Replacements in a minibinder against a helix-turn-helix protein

The target is a helix-turn-helix DNA binding domain protein from Caudoviricetes.

Target sequence: MTQSTSREAYSALGPVLGERQREVLHILQYSPVALCGWDIANKLGVPPNYVSPRIKELVDQGLVSESHRAVYRPTNRKAIYWQAIV

Starting minibinder: QEELTPEQRRMLRSLDRLIRIAEREVRKYGDVTIRKIAYAFVQKGKRLKLVVRAIAYFPDGTVNAFFVNFDKNGEVILVVQLRGPEAEALAAKQ

Backbone model:
């Protein structure tokens, strides 16, 4: 447990996000509206399972939060809509 | 529309203090000019975090964005730094 503080400091100085995390974050940062995982996957041209773990990681890091929940029209299923912390 | 929970209200009573703590954390990284402080609540499962985001300008002109994560008790649990285009995008927003 004591090592986490030192590692946090070093992590903050070095590479913080992997390439996949940065791709997802970029989409959210440049979007004028909150996006669900399907929106992000479509914009990146990847399967949703590429996106979902990245969203979880970004939420864990405090870079992304839930905006709201709504029906995603193309699938007619409820989804969480995400936003970058700005 | 959205009401603050009792836990959120309690954390916001300390917001000024948390912002000052976040600024102190950020200044550990250099002689920075801190601008555009914002905060957000982030739900992580059943746990609530408050994140303070600070835009920091280094003397050499580079800009970074710092995200200082606080637990419900006001303790820093994680500091994340964005650099490059992501930080510049945040700095440009109004």
């Amino acid at each position: 447990m004591t090592q986490s503080t030192s590692r946090e400091a070093y992590s903050a100085l070095g590479p913080v996000l992997g390439e996949r995390q940065r791709e997802v974050l970029h989409i959210l940062q440049y979007s004028p509206v909150a996006l669900c995982g399907w929106d992000i996957a479509n914009k990146l041209g990847v399967p949703p399972n590429y996106v979902s773990p990245r969203i979880k990681e970004l939420v864990d890091q405090g870079l992304v939060s839930e905006s709201h929940r709504a029906v995603y029209r193309p699938t007619n299923r409820k989804a969480i809509y995400w936003q970058a912390i700005v | 529309q959205e009401e603050l929970t009792p836990e959120q209200r309690r954390m916001l009573r300390s917001l000024d203090r948390l912002i000052r703590i976040a600024e102190r954390e950020v200044r550990k990284y250099g002689d920075v000019t801190i601008r555009k402080i914002a905060y957000a609540f982030v739900q992580k499962g059943k746990r609530l975090k408050l994140v303070v985001r600070a835009i920091a300008y280094f003397p050499d002109g580079t800009v970074n964005a710092f995200f200082v994560n606080f637990d419900k008790n006001g303790e820093v649990i994680l500091v994340v730094q964005l650099r490059g285009p992501e930080a510049e995008a945040l700095a440009a927003k109004q």

Every structure and outcome here is a computer prediction, and none has been checked by experiment.

The first step makes the replacements N69Y and E86A in the binder. N69 hydrogen-bonds to the backbone of the target's Q61, and E86 forms a salt bridge with the target's R22. Where does this variant stand in predicted binding relative to its parent, the best design so far? It falls behind, and the starting design stays. No reliable pose emerges. Losing either polar link could be responsible.

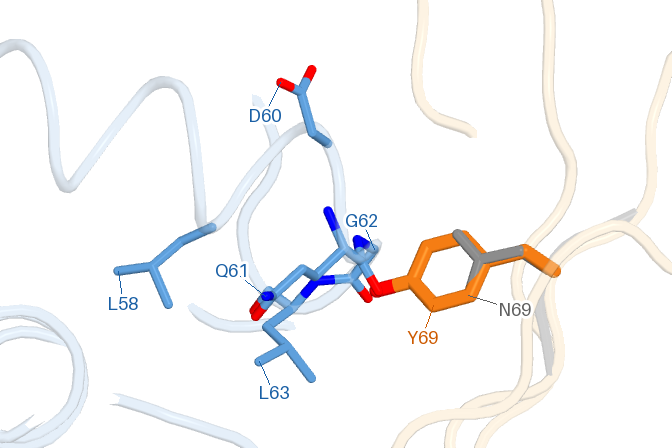
N69Y laid onto the parent's pose near the target's D60, Q61 and G62, with the old side chain gray, the new one orange and target residues blue. Only one of the repeated predictions is pictured each time, with dashes for its possible hydrogen bonds; the text goes by what most predictions agree on, which may be fewer bonds.

On the binder's first strand, Q43 only grazes the target's V59. Does Q43R improve predicted binding? Yes, and the variant becomes the parent. The pose shifts, and the backbone of R43 hydrogen-bonds to the target's S65 and to the backbone of its E66. The binder's G45 also bonds to E66, and its V42 settles against the target's G62 and I85, while its K93 stops packing on the target's V86. The gain probably comes from this strand pairing, though the contacts do not show why arginine encourages it.

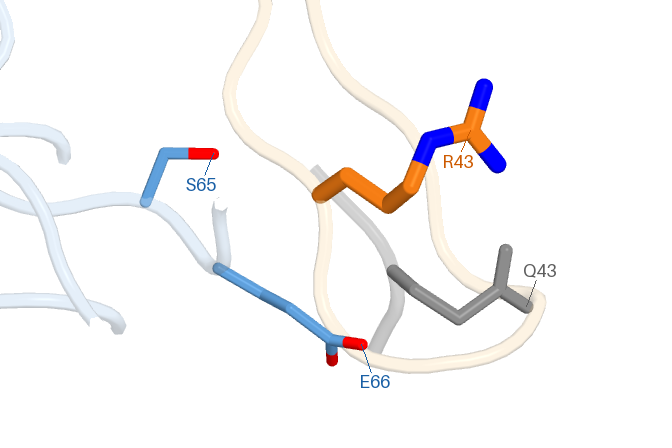
Q43R beside the target's S65 and E66.

The binder's K49 hydrogen-bonds to the backbone of the target's V59 and D60, and its L90 rests on the target's V86. If K49R and L90I are introduced, does predicted binding go down? Yes, it drops, and the parent is kept. Both replacements preserve the old contacts, and R49 adds packing on the target's D60, so the contacts leave the loss unexplained.

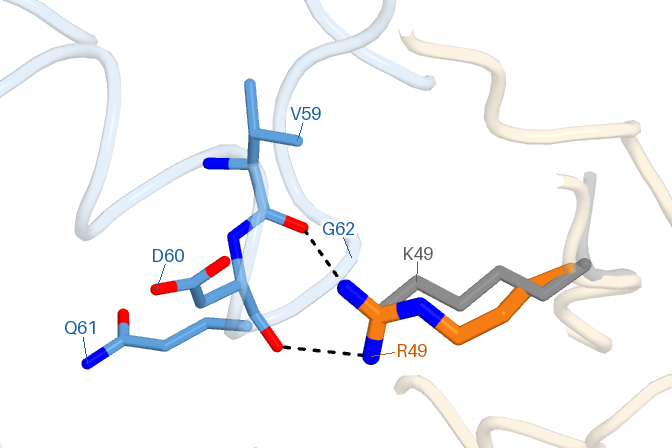
K49R near the target's V59 and D60.

K44S now accompanies K49R. In the parent, K44 lies against the target's W82, and K49 bonds to the backbone of the target's V59 and D60. Where does this pair stand? It is predicted to trail the parent and is dropped. The variant has no dependable pose, so the effect of shortening one lysine cannot be separated from that of enlarging the other.

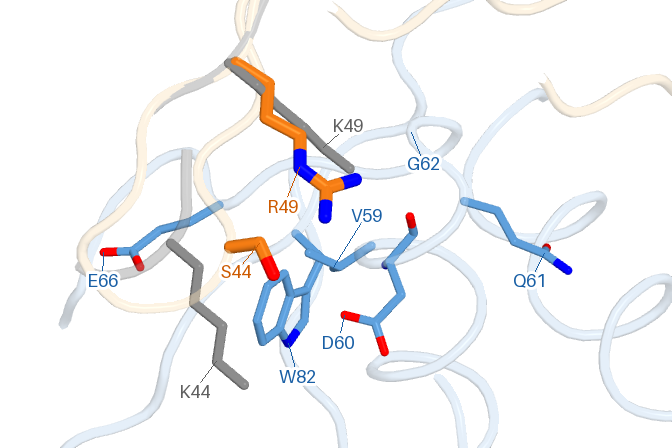
K44S and K49R laid onto the parent's pose near the target's V59, D60 and W82.

The next step combines F41I, N69Q, I77N and Q81V on the binder's strands. F41 brushes the target's S65 and I85, N69 bonds to the backbone of its Q61, Q81 packs on its G14, and I77 has no lasting contact. Does the set help? No, predicted binding is far weaker, and the parent stands. No convincing pose appears. Glutamine may be too long to reproduce the asparagine's bond, but any of the four could be at fault.

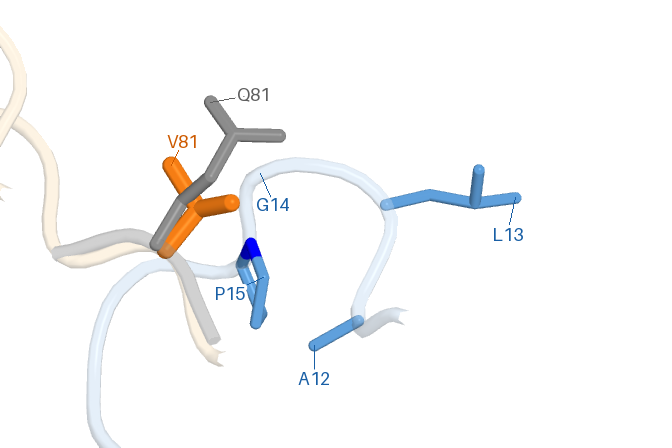
Q81V laid onto the parent's pose near the target's L13, G14 and P15.

Consider K49R, Q81P, A89V and L90I together. The binder's K49 bonds to the backbone of the target's V59 and D60, Q81 meets the target's G14, L90 meets the target's V86, and A89 makes no regular contact. Does predicted binding fall? No, it rises sharply, and all four are carried forward. P81 packs on the target's V16, and V89 on its Q29 and Y30. The binder's E86 gains contact with the target's L25 and Q29. R49 keeps its bond to the target's V59, and I90 stays on the target's V86. Since K49R and L90I alone set the same parent back, the gain likely depends on proline, valine or both, each bringing a compact nonpolar surface to the target.

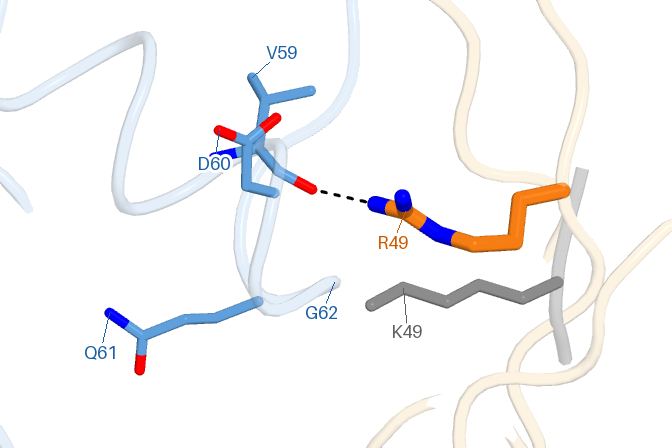
K49R near the target's V59, D60 and Q61.

The binder's L78 packs on the target's Q61, and its V89 on the target's Q29 and Y30. How does a variant with L78G and V89A compare? It is predicted to be behind the parent and is set aside. G78 loses steady contact, and A89 only skims its partners. Both smaller residues probably leave target surface uncovered, and glycine may also loosen the strand.

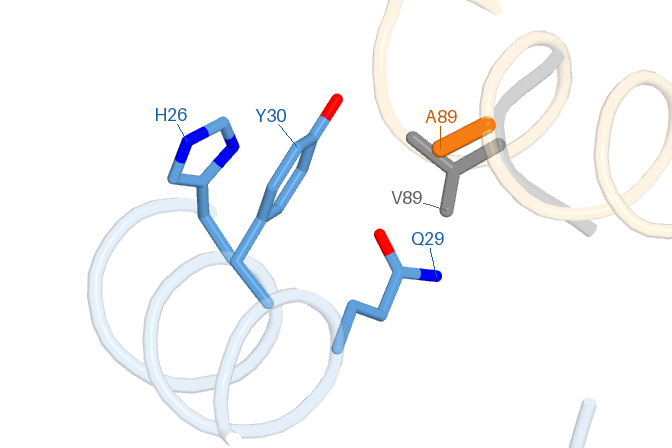
V89A beside the target's H26, Q29 and Y30.

N69Y and L78G both alter binder residues that meet the target's Q61, N69 through a hydrogen bond and L78 through packing. Do they strengthen binding? No, it is predicted to be much worse, with no trustworthy pose, and neither is kept. L78G did less harm when paired with V89A, which suggests that a bulky tyrosine is a poor substitute for the small polar N69.

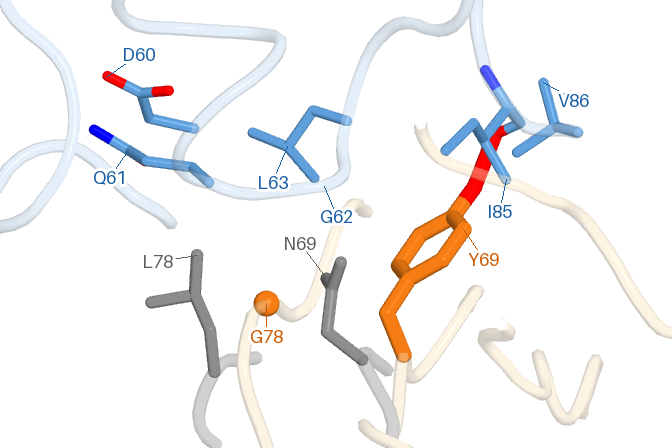
N69Y and L78G near the target's D60, Q61 and G62.

The binder's F41 lightly touches the target's S65 and I85. Does F41Y lower predicted binding? No, it holds about steady, and the parent remains. Y41 makes the same faint contacts, while the binder's K44 comes away from the target's W82. The added hydroxyl apparently finds no partner on the target.

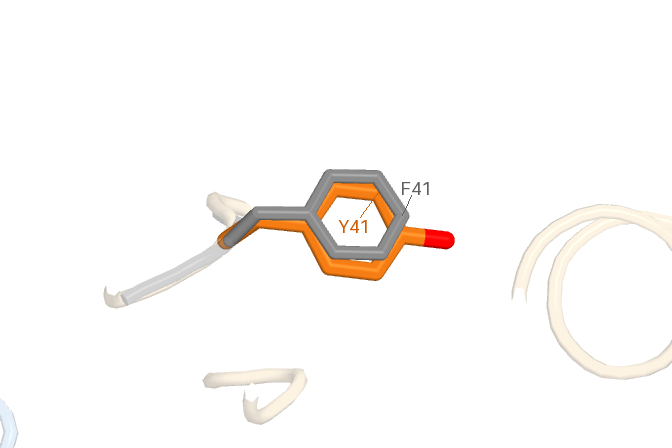
F41Y, with no target residue close enough to be drawn.

On the binder's third strand, F67 packs on the target's L63 and I85, and on the fourth, P81 packs on the target's V16. Where do F67L and P81A leave the design? They put it far behind in predicted binding, and both are discarded. The pose becomes uncertain. Each replacement trims a side chain lying on a hydrophobic patch, a plausible cause, though their shares are unknown.

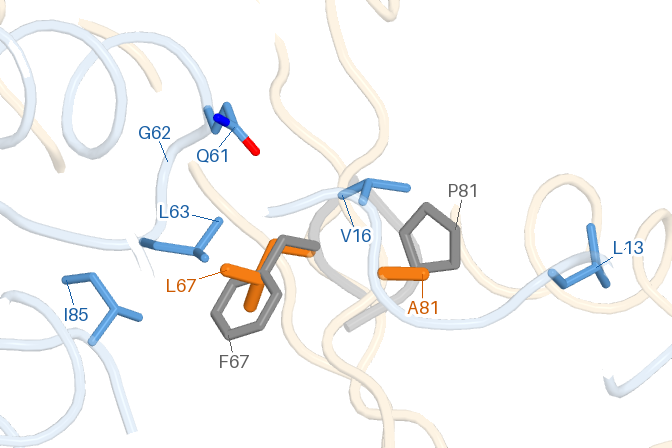
F67L and P81A laid onto the parent's pose near the target's V16, L63 and I85.

Next come F58W, D60Q, F67Y and E86D. The binder's F58 and D60 have no consistent contacts, and its F67 sits on the target's L63 and I85. Its E86 forms a salt bridge with the target's R22 and also engages the target's L25, H26 and Q29. Is binding improved? No, it is predicted to be far worse, so the parent stays. W58 reaches the target's A9 and L13, Q60 grazes its S6, and Y67 keeps its packing while bonding to the backbone of the target's I85. D86, however, hardly touches the target's R22 and Q29. Aspartate keeps the charge but seems too short for the salt bridge, making it the likeliest culprit, though it is not tested alone.

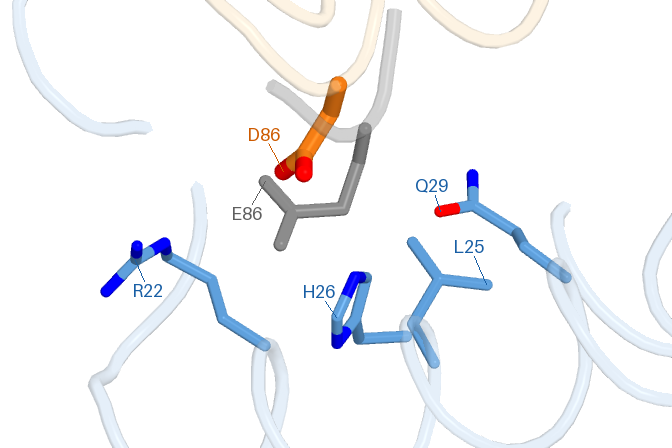
E86D beside the target's R22, L25, H26 and Q29.

The binder's V42 fits against the target's G62, S65 and I85, and its E86 pairs with the target's R22 and contacts the nearby helix surface. With V42I and E86A, does predicted binding go down? Yes, steeply, and the pair is dropped. No pose can be trusted. Alanine cannot make the salt bridge, and isoleucine may crowd the space that valine fills.

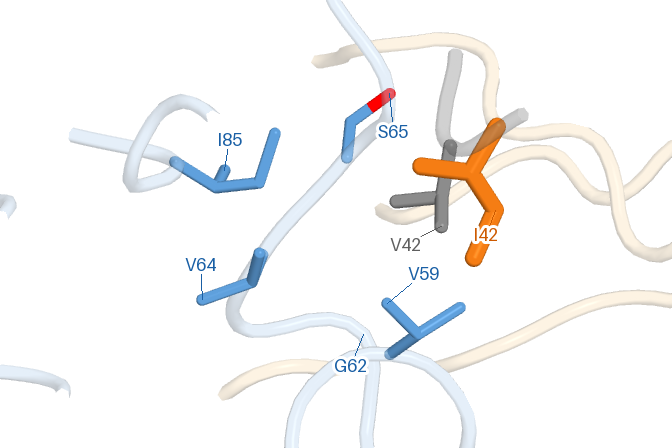
V42I laid onto the parent's pose near the target's G62, S65 and I85.

Another step pairs V42H with P85Q. The binder's V42 packs on the target's G62, S65 and I85, whereas its P85 just brushes the target's R22 and H26. Where does this variant stand? It is predicted to lie far behind the parent, which is retained. Again there is no credible pose. A larger, polar ring probably suits the valine's site poorly, although losing the proline may also matter.

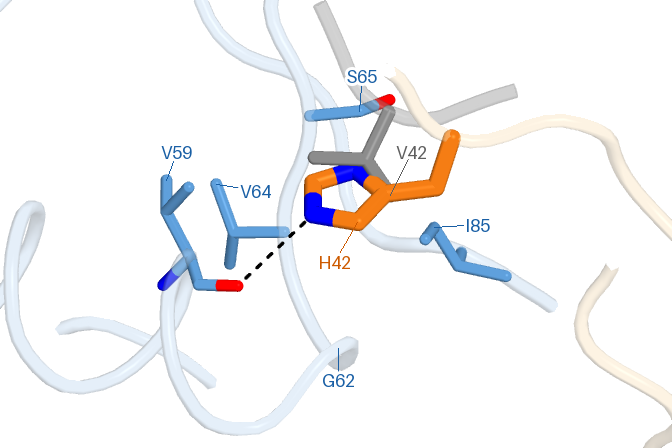
V42H near the target's G62, S65 and I85.

S14, in the binder's first helix, has no stable contact with the target, while the binder's K44 leans on the target's W82. Do S14D and K44S improve predicted binding? Yes, and this variant becomes the parent. D14 stays clear of the target, and S44 only skims its V59, E66 and W82. These contacts do not explain the gain. They do suggest that lysine packing at position 44 is dispensable here, even though K44S was part of a losing pair on an earlier parent.

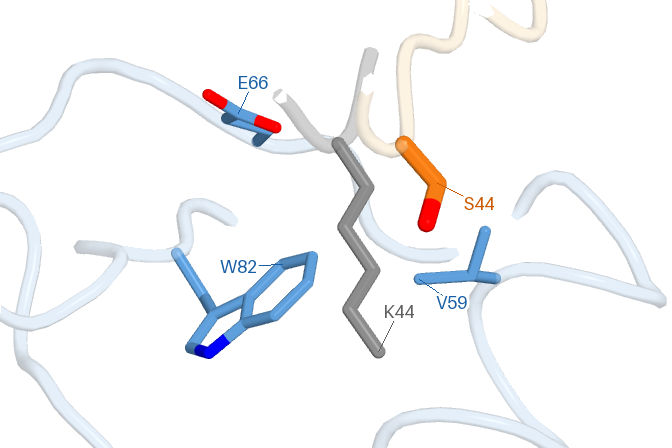
K44S near the target's V59, E66 and W82.

Neither L18, in the binder's first helix, nor V32, in one of its loops, touches the target steadily. Do L18K and V32M reduce predicted binding? No, it goes up, and both are carried forward. The new residues also stay off the target. Elsewhere, the binder's V80 gains packing on the target's L63 and its R83 bonds to the backbone of the target's Y10, while its E86 loses packing on the target's Q29. The effect is presumably indirect, perhaps a small change in how the binder sits.

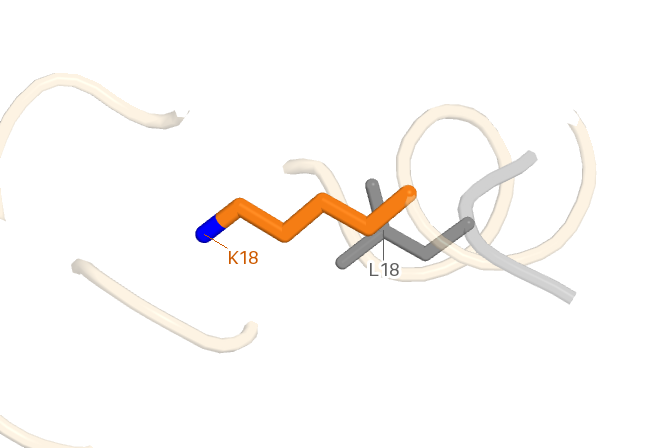
L18K, with no target residue near enough to be shown.

The binder's Y29 packs on the target's Y10, and its L78 on the target's Q61. How does the variant with Y29F and L78Q compare? It is predicted to be about level, and the parent is kept. F29 packs on the target's L13 instead, Q78 makes only glancing contact with the target's D60 and Q61, and the binder's R83 loses its bond to the backbone of the target's L13. Both positions may tolerate some variation, or their effects may cancel.

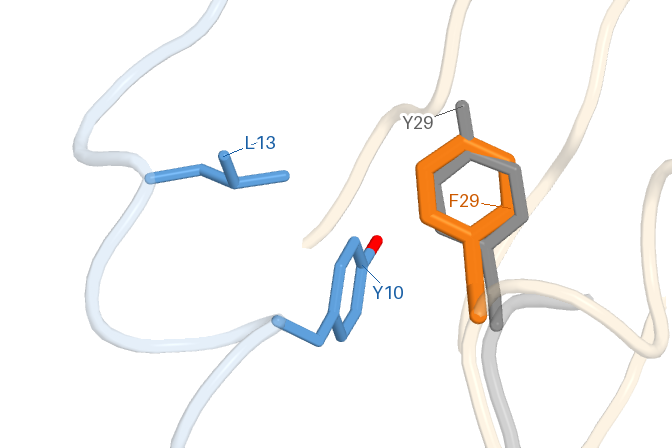
Y29F beside the target's Y10 and L13.

The binder's R49 bonds to the backbone of the target's V59 and packs on its D60, while the binder's I90 covers the target's V86. Do R49P and I90A make for better binding? No, it is predicted to be much weaker, and neither is kept. No reliable pose is found. Proline cannot donate a hydrogen bond and may distort the second strand, while alanine offers less hydrophobic surface. Either could account for the loss.

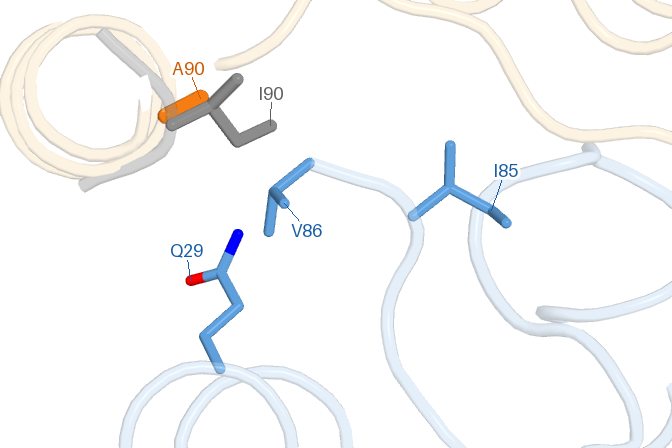
I90A laid onto the parent's pose near the target's Q29, I85 and V86.

The binder's R43 bonds through its backbone to the target's S65 and E66, and also packs on that glutamate. If R43S is introduced, does predicted binding drop? No, it stays about the same, and the parent stands. S43 loses the packing but keeps the backbone bonds, and the binder's P81 gains contact with the target's Y10. This suggests that the strand pairing matters more here than arginine's charge or length.

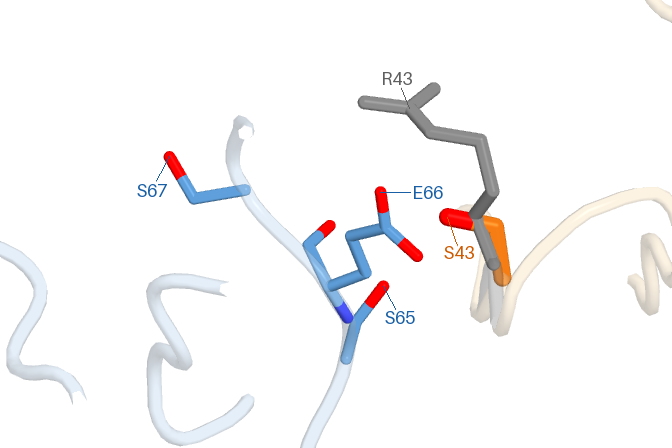
R43S beside the target's S65, E66 and S67.

Now take V42K, R43L, P59I and P81N. The binder's V42 packs on the target's G62, S65 and I85, and its R43 pairs with the target's strand at S65 and E66. Its P59 grazes the target's R7, and its P81 rests on the target's V16. Where does this set stand? It is far behind in predicted binding, lacks a dependable pose and is discarded. Putting charged or polar side chains at the nonpolar positions 42 and 81 is a likely cause, but no single replacement is isolated.

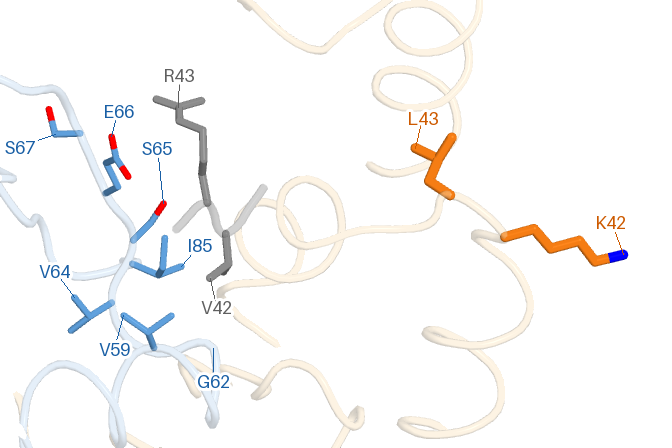
V42K and R43L laid onto the parent's pose near the target's G62, S65, E66 and I85.

The best design overall is the one reached with L18K and V32M, which also carries S14D, Q43R, K44S, K49R, Q81P, A89V and L90I. It is predicted to bind far better than the starting design, and its interface is modelled with confidence.

Final sequence: QEELTPEQRRMLRDLDRKIRIAEREVRKYGDMTIRKIAYAFVRSGKRLRLVVRAIAYFPDGTVNAFFVNFDKNGEVILVVPLRGPEAEVIAAKQ

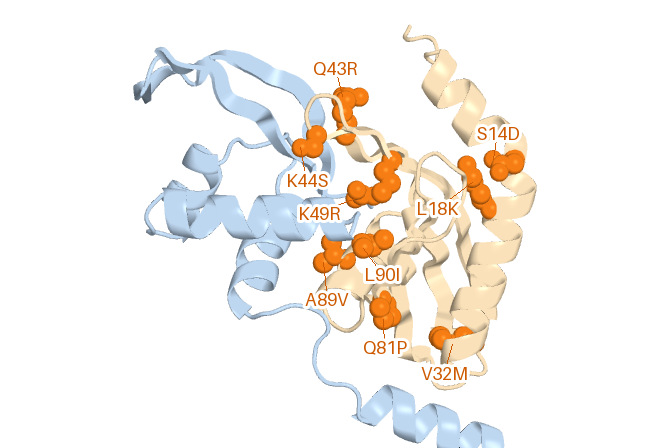
The whole final complex, with the target pale blue, the binder pale orange and side chains that differ from the start as orange spheres.

The predictions favor a binder whose first strand pairs with the target's S65 and E66. Arginine or serine serves at binder position 43 in the final setting, with a compact valine beside it at 42. They also favor nonpolar cover for the target's hydrophobic residues: the binder's F67 on L63 and I85, its V80 and L82 around L63, its P81 on V16 and its I90 on V86. The binder's V89 adds packing on the target's Q29 and Y30.

Among polar contacts, the predictions favor a glutamate at binder position 86, long enough to reach the target's R22, and asparagine at 69 and a long basic side chain at 49, which bond to the target's backbone at Q61 and V59. They argue against larger residues at 42 or 69, shorter ones at 86, glycine at 78, proline at 49 and trimming the nonpolar contacts. Most of these cautions come from combined replacements, so they are less certain for any one position.